User: The target is a HIT domain-containing protein from Candidatus Pacearchaeota archaeon.

Target sequence: MVNEECNFCNEAKLKVGDISSYGSTIIYKIGDEKNGWFATLSPKTGGDPGKDFCIQIMPSSHLQHISDIDTNLDLAKNYGLVFAKLSSAINAIMKEEERHNENSEKVVRIGTYGKSKHPEEHFHVKLFPWAGKIGQPYTVDSTFEHNNIHKDQDGTEFIKMQPVKKTMIPESRYSSLVDKFISLLNN

Starting minibinder: EFPYYTKGDIEVALWASRDGRRLNVFVDSGGRERVYTIPWHRGRLTPDQRAELTPAERDVAQDALDDLR

Computed backbone of the complex, before any changes:
């Protein structure tokens, strides 16, 4: 299903190498609209813009929850393939940059999460290098100020959001990462 | 914490409806507050909504929306 108001549905139409209106670059695609997935490199990071980066993996169609992939075998298989390829590419880049996790010699940790902020959200997974210290918290997504609520005139409640502030990755590093990912993922 | 996106006198805050369908974008500068409602997953104000903002206000609002990604 395609939703013209959904930014991820619009991004699914782009080709590898294209840049979305958000500034993400499409680095990989597999499958078609029905059973496909695509991945982007975010232009921003919530971490250190000189070191950190974030990959997002989305289905090509407007799938609202990961549990729905079990009814489409090809969609489920392609998820496994795209997840594995992106994880491997992140690991290769982290090893090249000698950014090994100090607790697991020469092994790069990859943090992932599936999330849904609302019932009509286009499902996505974020993959990123993570070399945080044991016990150090790492904020990965926006949250809600549940004690900060107002009602509009029709009685609808609104909750204030706490976005994760993100910083642009420097242009030269971003371009380098894009080239590396495309090369690793598309031969 | 993260109460607002700010640049100069421009402040932007995002509020999500409890049913998850709408996002209210508050834009305040010079004591003038405007509120715009969009579907949650739109990711951008409409052209008509943007027309009411200065270029600087558009940039701060878009930065806040982009950080929901």
């Amino acid at each position: 299903m395609v939703n013209e108001e959904c930014n991820f549905c619009n991004e699914a139409k782009l080709k590898v190498g294209d840049i979305s209106s958000y500034g993400s670059t499409i680095i990989y695609k597999i499958g078609d609209e029905k059973n496909g997935w695509f991945a982007t490199l975010s232009p921003k990071t919530g971490g250190d813009p000189g070191k950190d980066f974030c990959i997002q993996i989305m289905p090509s169609s407007h799938l609202q929850h990961i549990s729905d992939i079990d009814t489409n075998l090809d969609l489920a298989k392609n998820y496994g393939l795209v997840f594995a390829k992106l994880s491997s590419a992140i690991n290769a880049i982290m090893k090249e940059e000698e950014r090994h996790n100090e607790n697991s010699e020469k092994v790069v940790r990859i943090g992932t999460y599936g999330k849904s902020k609302h019932p009509e959200e286009h499902f996505h997974v974020k993959l990123f290098p993570w070399a945080g210290k044991i016990g150090q918290p790492y904020t990965v997504d926006s949250t809600f100020e549940h004690n900060n609520i107002h009602k509009d005139q029709d009685g609808t409640e609104f909750i204030k959001m706490q976005p994760v502030k993100k910083t642009m990755i420097p242009e030269s590093r971003y371009s380098s990462l894009v080239d590396k990912f495309i090369s690793l993922l598309n031969n | 914490e993260f109460p607002y996106y700010t640049k100069g006198d421009i402040e932007v805050a995002l509020w999500a409806s409890r049913d998850g369908r709408r996002l209210n974008v508050f834009v305040d500068s010079g004591g003038r507050e405007r509120v715009y409602t969009i579907p949650w997953h739109r990711g951008r104000l409409t052209p008509d909504q943007r027309a009411e903002l200065t270029p600087a206000e558009r940039d701060v609002a878009q930065d806040a929306l982009d950080d929901l990604r």

Reply: Nothing here is measured in a lab: the structures are predicted, and each effect is judged by how a model rates the interface.

User: What does D19Y+R42I do to the binder?

Reply: Both sit in loops, where D19 grazes target P119 and R42 forms a salt bridge with target E5. The mutant comes out behind the starting design in the prediction. It has no reliable docked arrangement to inspect. Isoleucine cannot keep the salt bridge, but the bulky tyrosine could equally be responsible.

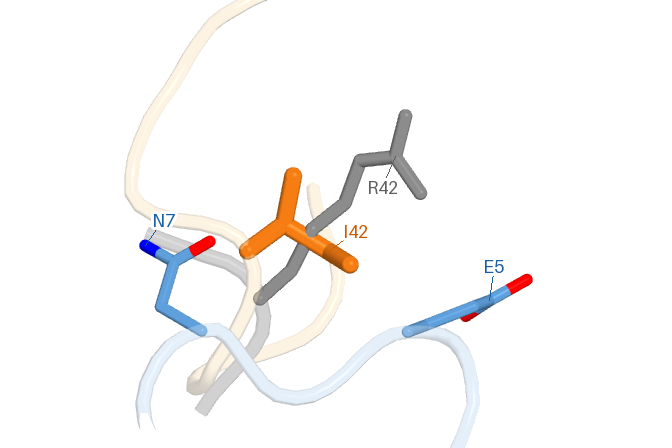
R42I beside target E5 and N7, with the old side chain gray, the new one orange and target residues blue. These views use one predicted model apiece and draw its polar contacts as dashes; the text counts only contacts that most of the models share.

User: What about A13R+R22V+D67Y?

Reply: A13, in the first strand, brushes target K160. R22, in the second, pairs with target D154, hydrogen-bonds to T156 and lies against F158. D67, in the second helix, pairs with target K44 and hydrogen-bonds to K166. Predicted binding is weaker. R13 gains nothing, V22 keeps only F158, and Y67 rests on target P163 and K166. Losing both salt bridges is a plausible cause.

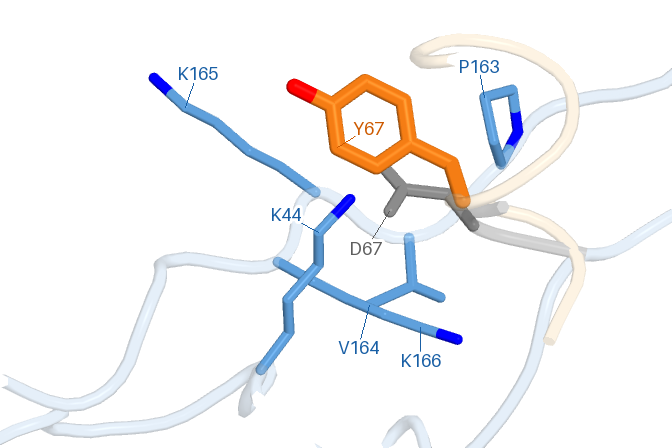
D67Y with target K44 and P163 through K166.

User: And L23Y+L68Y?

Reply: L23, in the second strand, hardly reaches target M161. L68, in the second helix, nestles against target M161 and P163, its backbone bonding to K117. This pair is expected to hurt. The model cannot place the binder with confidence; either tyrosine may be too large for a leucine's space.

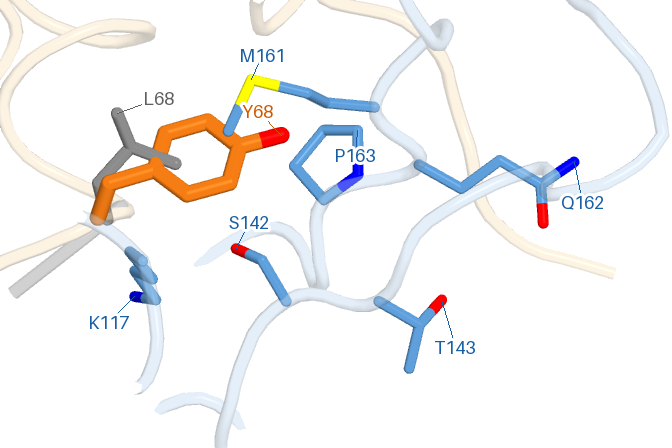
L68Y among target K117, S142, M161 and P163.

User: How does W15Q+D67W fare?

Reply: W15, in the first strand, covers target N148 to H150 and F158 to K160, while D67 holds target K44 and K166. The mutant is predicted to be deleterious. No dependable complex emerges, perhaps because it gives up both a broad aromatic surface and a negative charge near lysines.

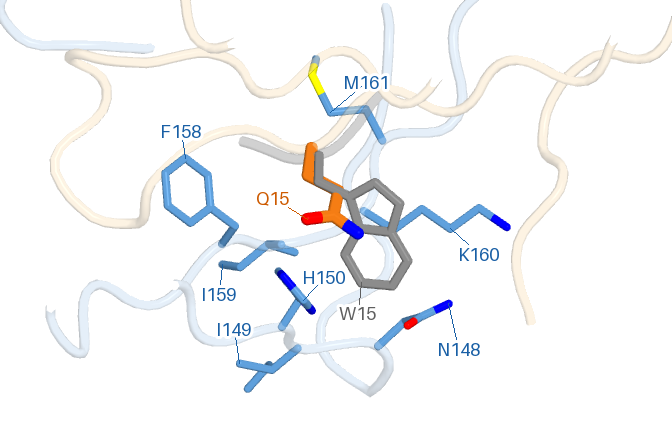
W15Q against target N148 to H150 and F158 to M161.

User: What happens with W15V+W40F+D67Q?

Reply: Besides those same two positions, this changes loop residue W40, which lies against target K117, H118 and M161 and hydrogen-bonds to H118. It falls behind in the prediction. The binding geometry is again uncertain. The ring at 15 and the charge at 67 are suspects, though W40F may contribute.

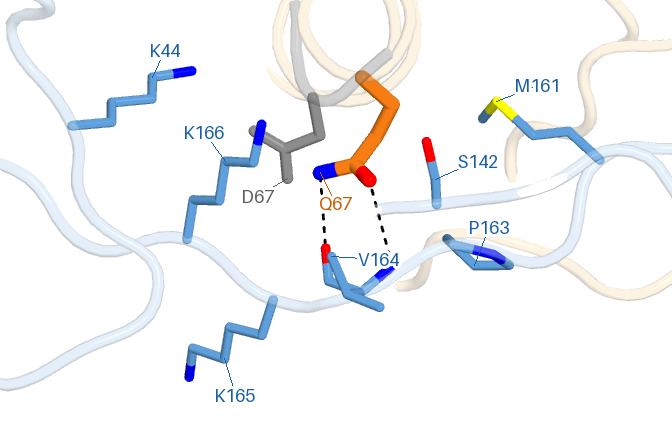
D67Q near target K44, P163 and K166.

User: What is the effect of P3S+A16Q?

Reply: P3, in the opening loop, skims target K160. A16, in the first strand, touches target F144 and M161 and pairs its backbone with I159. Predicted binding is stronger, and this mutant becomes the current lead. S3 makes no lasting contact and Q16 keeps alanine's partners, so the contacts leave the gain unexplained.

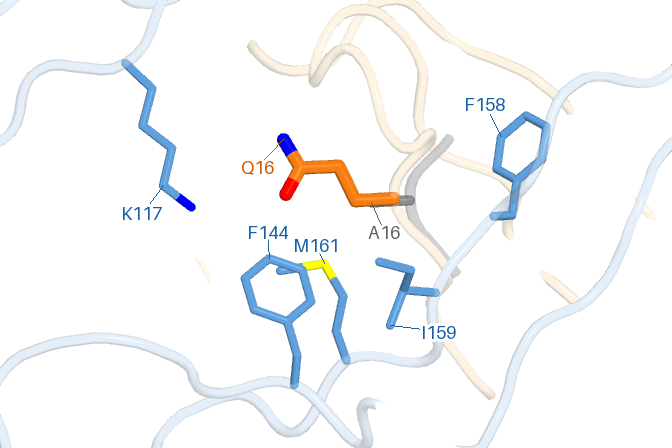
A16Q with target K117, F144, I159 and M161.

User: How about D63Q+R69A on that background?

Reply: D63, in the second helix, is only loosely near target K44 in this lead. The terminal R69 lies against target F8 and Y22, pairs with E11 and hydrogen-bonds to Q56 and K126. The substitutions are expected to hurt. Q63 stays marginal, while A69 loses target F8, E11 and Q56. Arginine's reach and charge probably account for the difference.

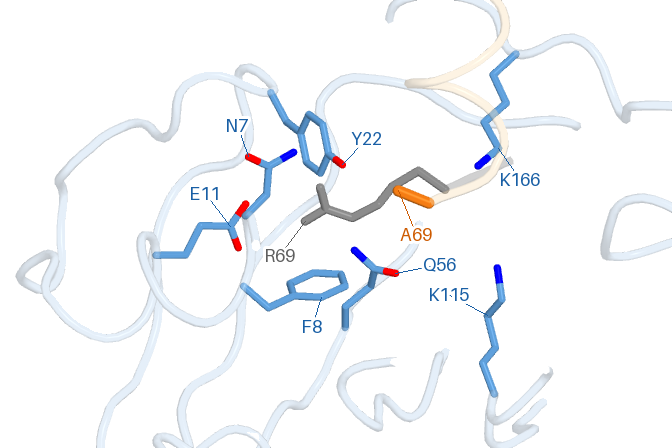
R69A among target F8, E11, Y22 and Q56.

User: What does N24Q+W40R do?

Reply: N24, in the second strand, rests on target F158. In the current lead, W40 hydrogen-bonds to target E121 and touches M161. The mutant comes out ahead in the prediction and takes over as lead. Q24 keeps F158 and adds a hydrogen bond to target H150, and binder D63 regains its salt bridge with target K44. R40 meets target H118 but sits near the likewise positive K117. Glutamine's extra length may help, though neither substitution is tested alone.

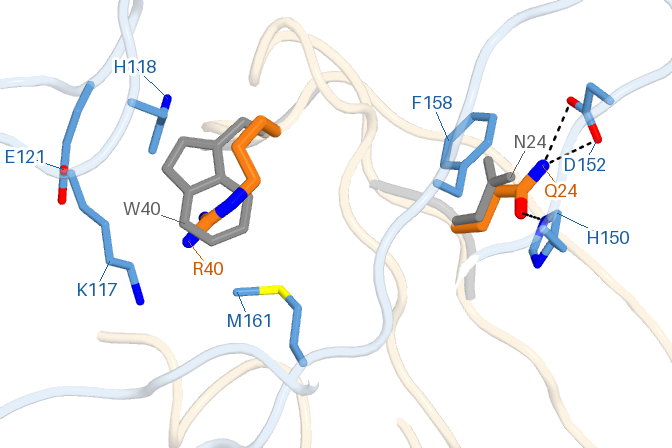
W40R and N24Q with target K117, H118, E121, H150 and F158.

User: And R18L+D66Y?

Reply: Loop residue R18 binds target E157 through both its backbone and a salt bridge. D66, in the second helix, leans on target Y22. The pair is predicted to be neutral, so the lead stands. L18 keeps the backbone bond and adds target I159. Y66 spreads over target Y22, P43 and K44 and hydrogen-bonds to S24 and S42. These gains may offset the lost salt bridge, or that bridge may matter little.

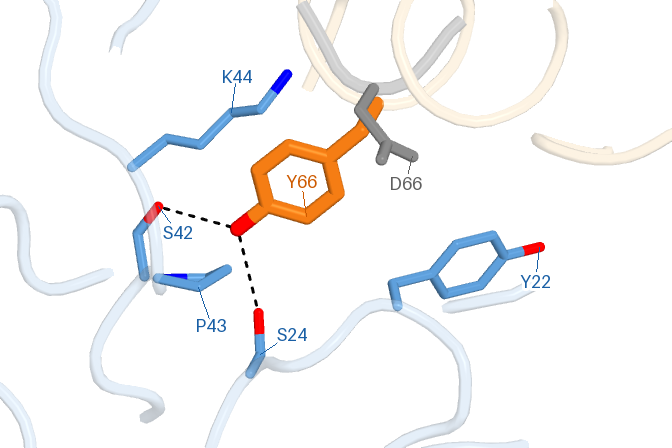
D66Y with target Y22, S24, S42, P43 and K44.

User: What about R18E+Q24G?

Reply: R18 pairs with target E157, and Q24 engages target H150 and F158. Predicted binding is much weaker. E18 keeps the backbone bond but puts negative charge beside E157, while G24 loses H150 and scarcely reaches F158. Since the leucine mutant holds level, repulsion is a likelier problem at 18 than the missing salt bridge. Glycine may also loosen the strand.

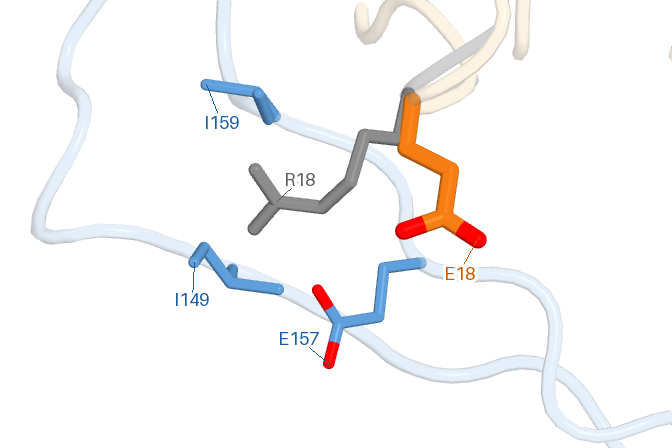
R18E near target I149, E157 and I159.

User: How does L14Q+L68P compare?

Reply: L14, in the first strand, touches target M161 and pairs with its backbone. L68 contacts target M161 and P163, its backbone now bonding to K115. The prediction puts this mutant behind. Q14 preserves its contacts, but P68 loses both nonpolar partners, and neighboring D67 loses its salt bridge to target K44 and some of its hold on K166. Proline probably distorts the helix end.

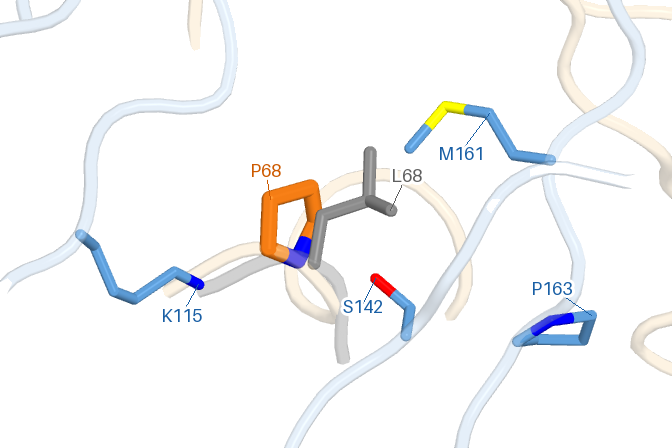
L68P with target K115, S142, M161 and P163.

User: What is predicted for Y5L+A13D+D66I?

Reply: Y5, in the opening loop, lies on target P163, A13 brushes target K160, and D66 meets target Y22. Together the substitutions are expected to hurt. D13 gains a salt bridge with K160 and I66 retains Y22, but L5 has no stable partner. Losing the ring against proline may outweigh the new charge pair.

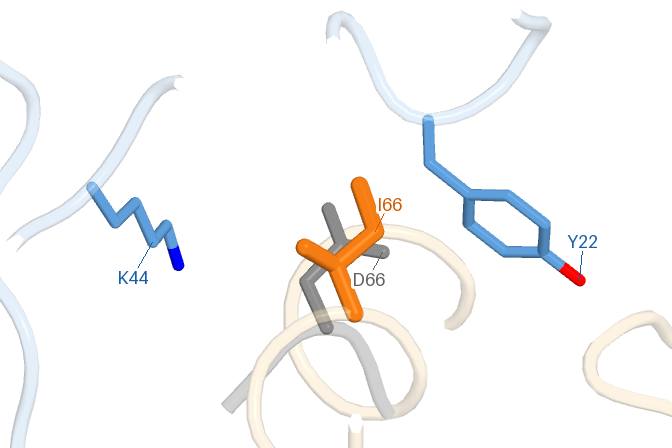
D66I beside target Y22 and K44.

User: And W15Y+Q24L+V35I?

Reply: W15 spans target N148 to H150 and F158 to K160, Q24 engages target H150 and F158, and V35, in the third strand, has no consistent contact. This combination is predicted to be beneficial and becomes the current lead. Y15 gives up N148 and I149 but keeps the rest, L24 rests on H150 and F158, and I35 just reaches H150. Binder T37 also meets F158. A snugger nonpolar cluster around those two target rings may explain the gain, with the credit undivided.

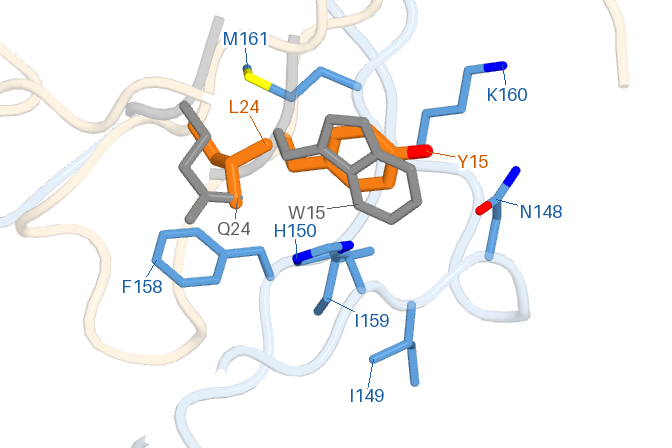
W15Y and Q24L around target H150, F158, I159 and K160.

User: What does Y4D+E11R+R42L do?

Reply: Y4, in the opening loop, skims target Q162, P163 and K165. E11, in the first strand, has no regular partner, and R42 pairs with target E5. Predicted binding is about the same, and the lead is kept. D4 forms a salt bridge with target K160, R11 stays unengaged, and L42 touches E5 without a charge pair. The bridge at 42 thus seems dispensable, or is compensated here.

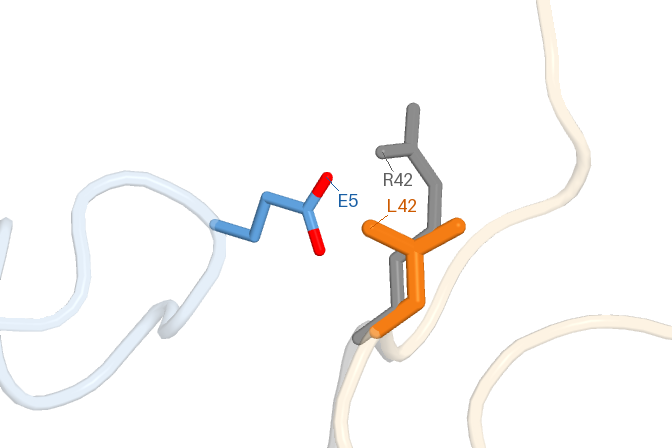
R42L next to target E5.

User: How about F2Y+S17N+L23M?

Reply: Near the chain's start, F2 bonds through its backbone to target K160. S17, in the first strand, rests on target F158, and L23 grazes target F158 and M161. The mutant comes out far behind in the prediction. Y2 shifts to target P163 and K165, N17 adds T156, and M23 meets H150 and F158, but binder R18 loses its backbone bond and packing with target E157. The larger residue at 17 may disturb that strand pairing, though the other substitutions could contribute.

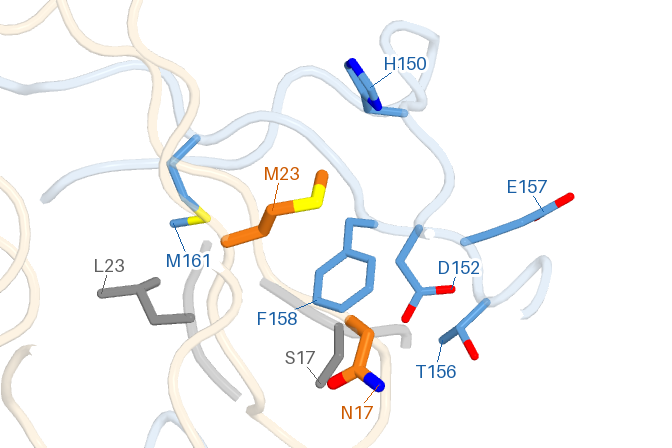
S17N and L23M with target H150, T156, E157 and F158.

User: Which design is best overall, and what does this target want?

Reply: The best carries P3S+W15Y+A16Q+N24L+V35I+W40R. It comes out far ahead of the start in the prediction, with a confidently modelled interface.

Final sequence: EFSYYTKGDIEVALYQSRDGRRLLVFVDSGGRERIYTIPRHRGRLTPDQRAELTPAERDVAQDALDDLR

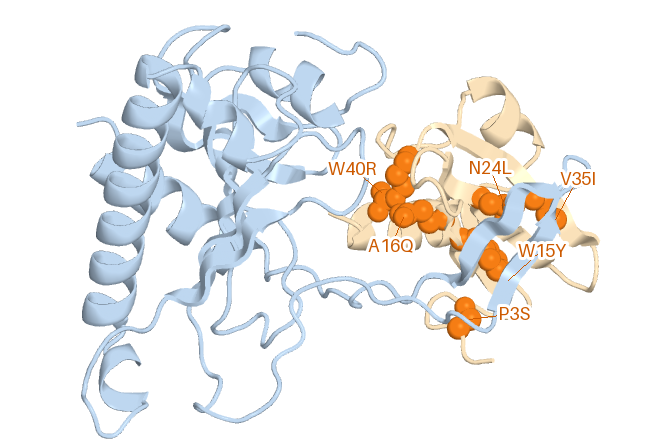
The final complex, with the target pale blue, the binder pale orange and side chains that differ from the start as orange spheres.

The predictions favor a binder whose backbone at 14, 16 and 18 pairs with target M161, I159 and E157. Around target H150 and F158, they favor an aromatic at 15 and leucine at 24. The binder's tail provides another anchor: aspartates at 63 and 67 for target K44, leucine at 68 for M161 and P163, and arginine at 69 for F8, E11 and Y22. Tyrosine at 5 appears worth keeping against target P163, while 18, 42 and 66 allow some variation.

They disfavor negative charge at 18, glycine at 24, glutamine or valine at 15, proline or tyrosine at 68, and replacing S17, D67 or R69. Every mutant combines substitutions, so each single-position preference remains an inference.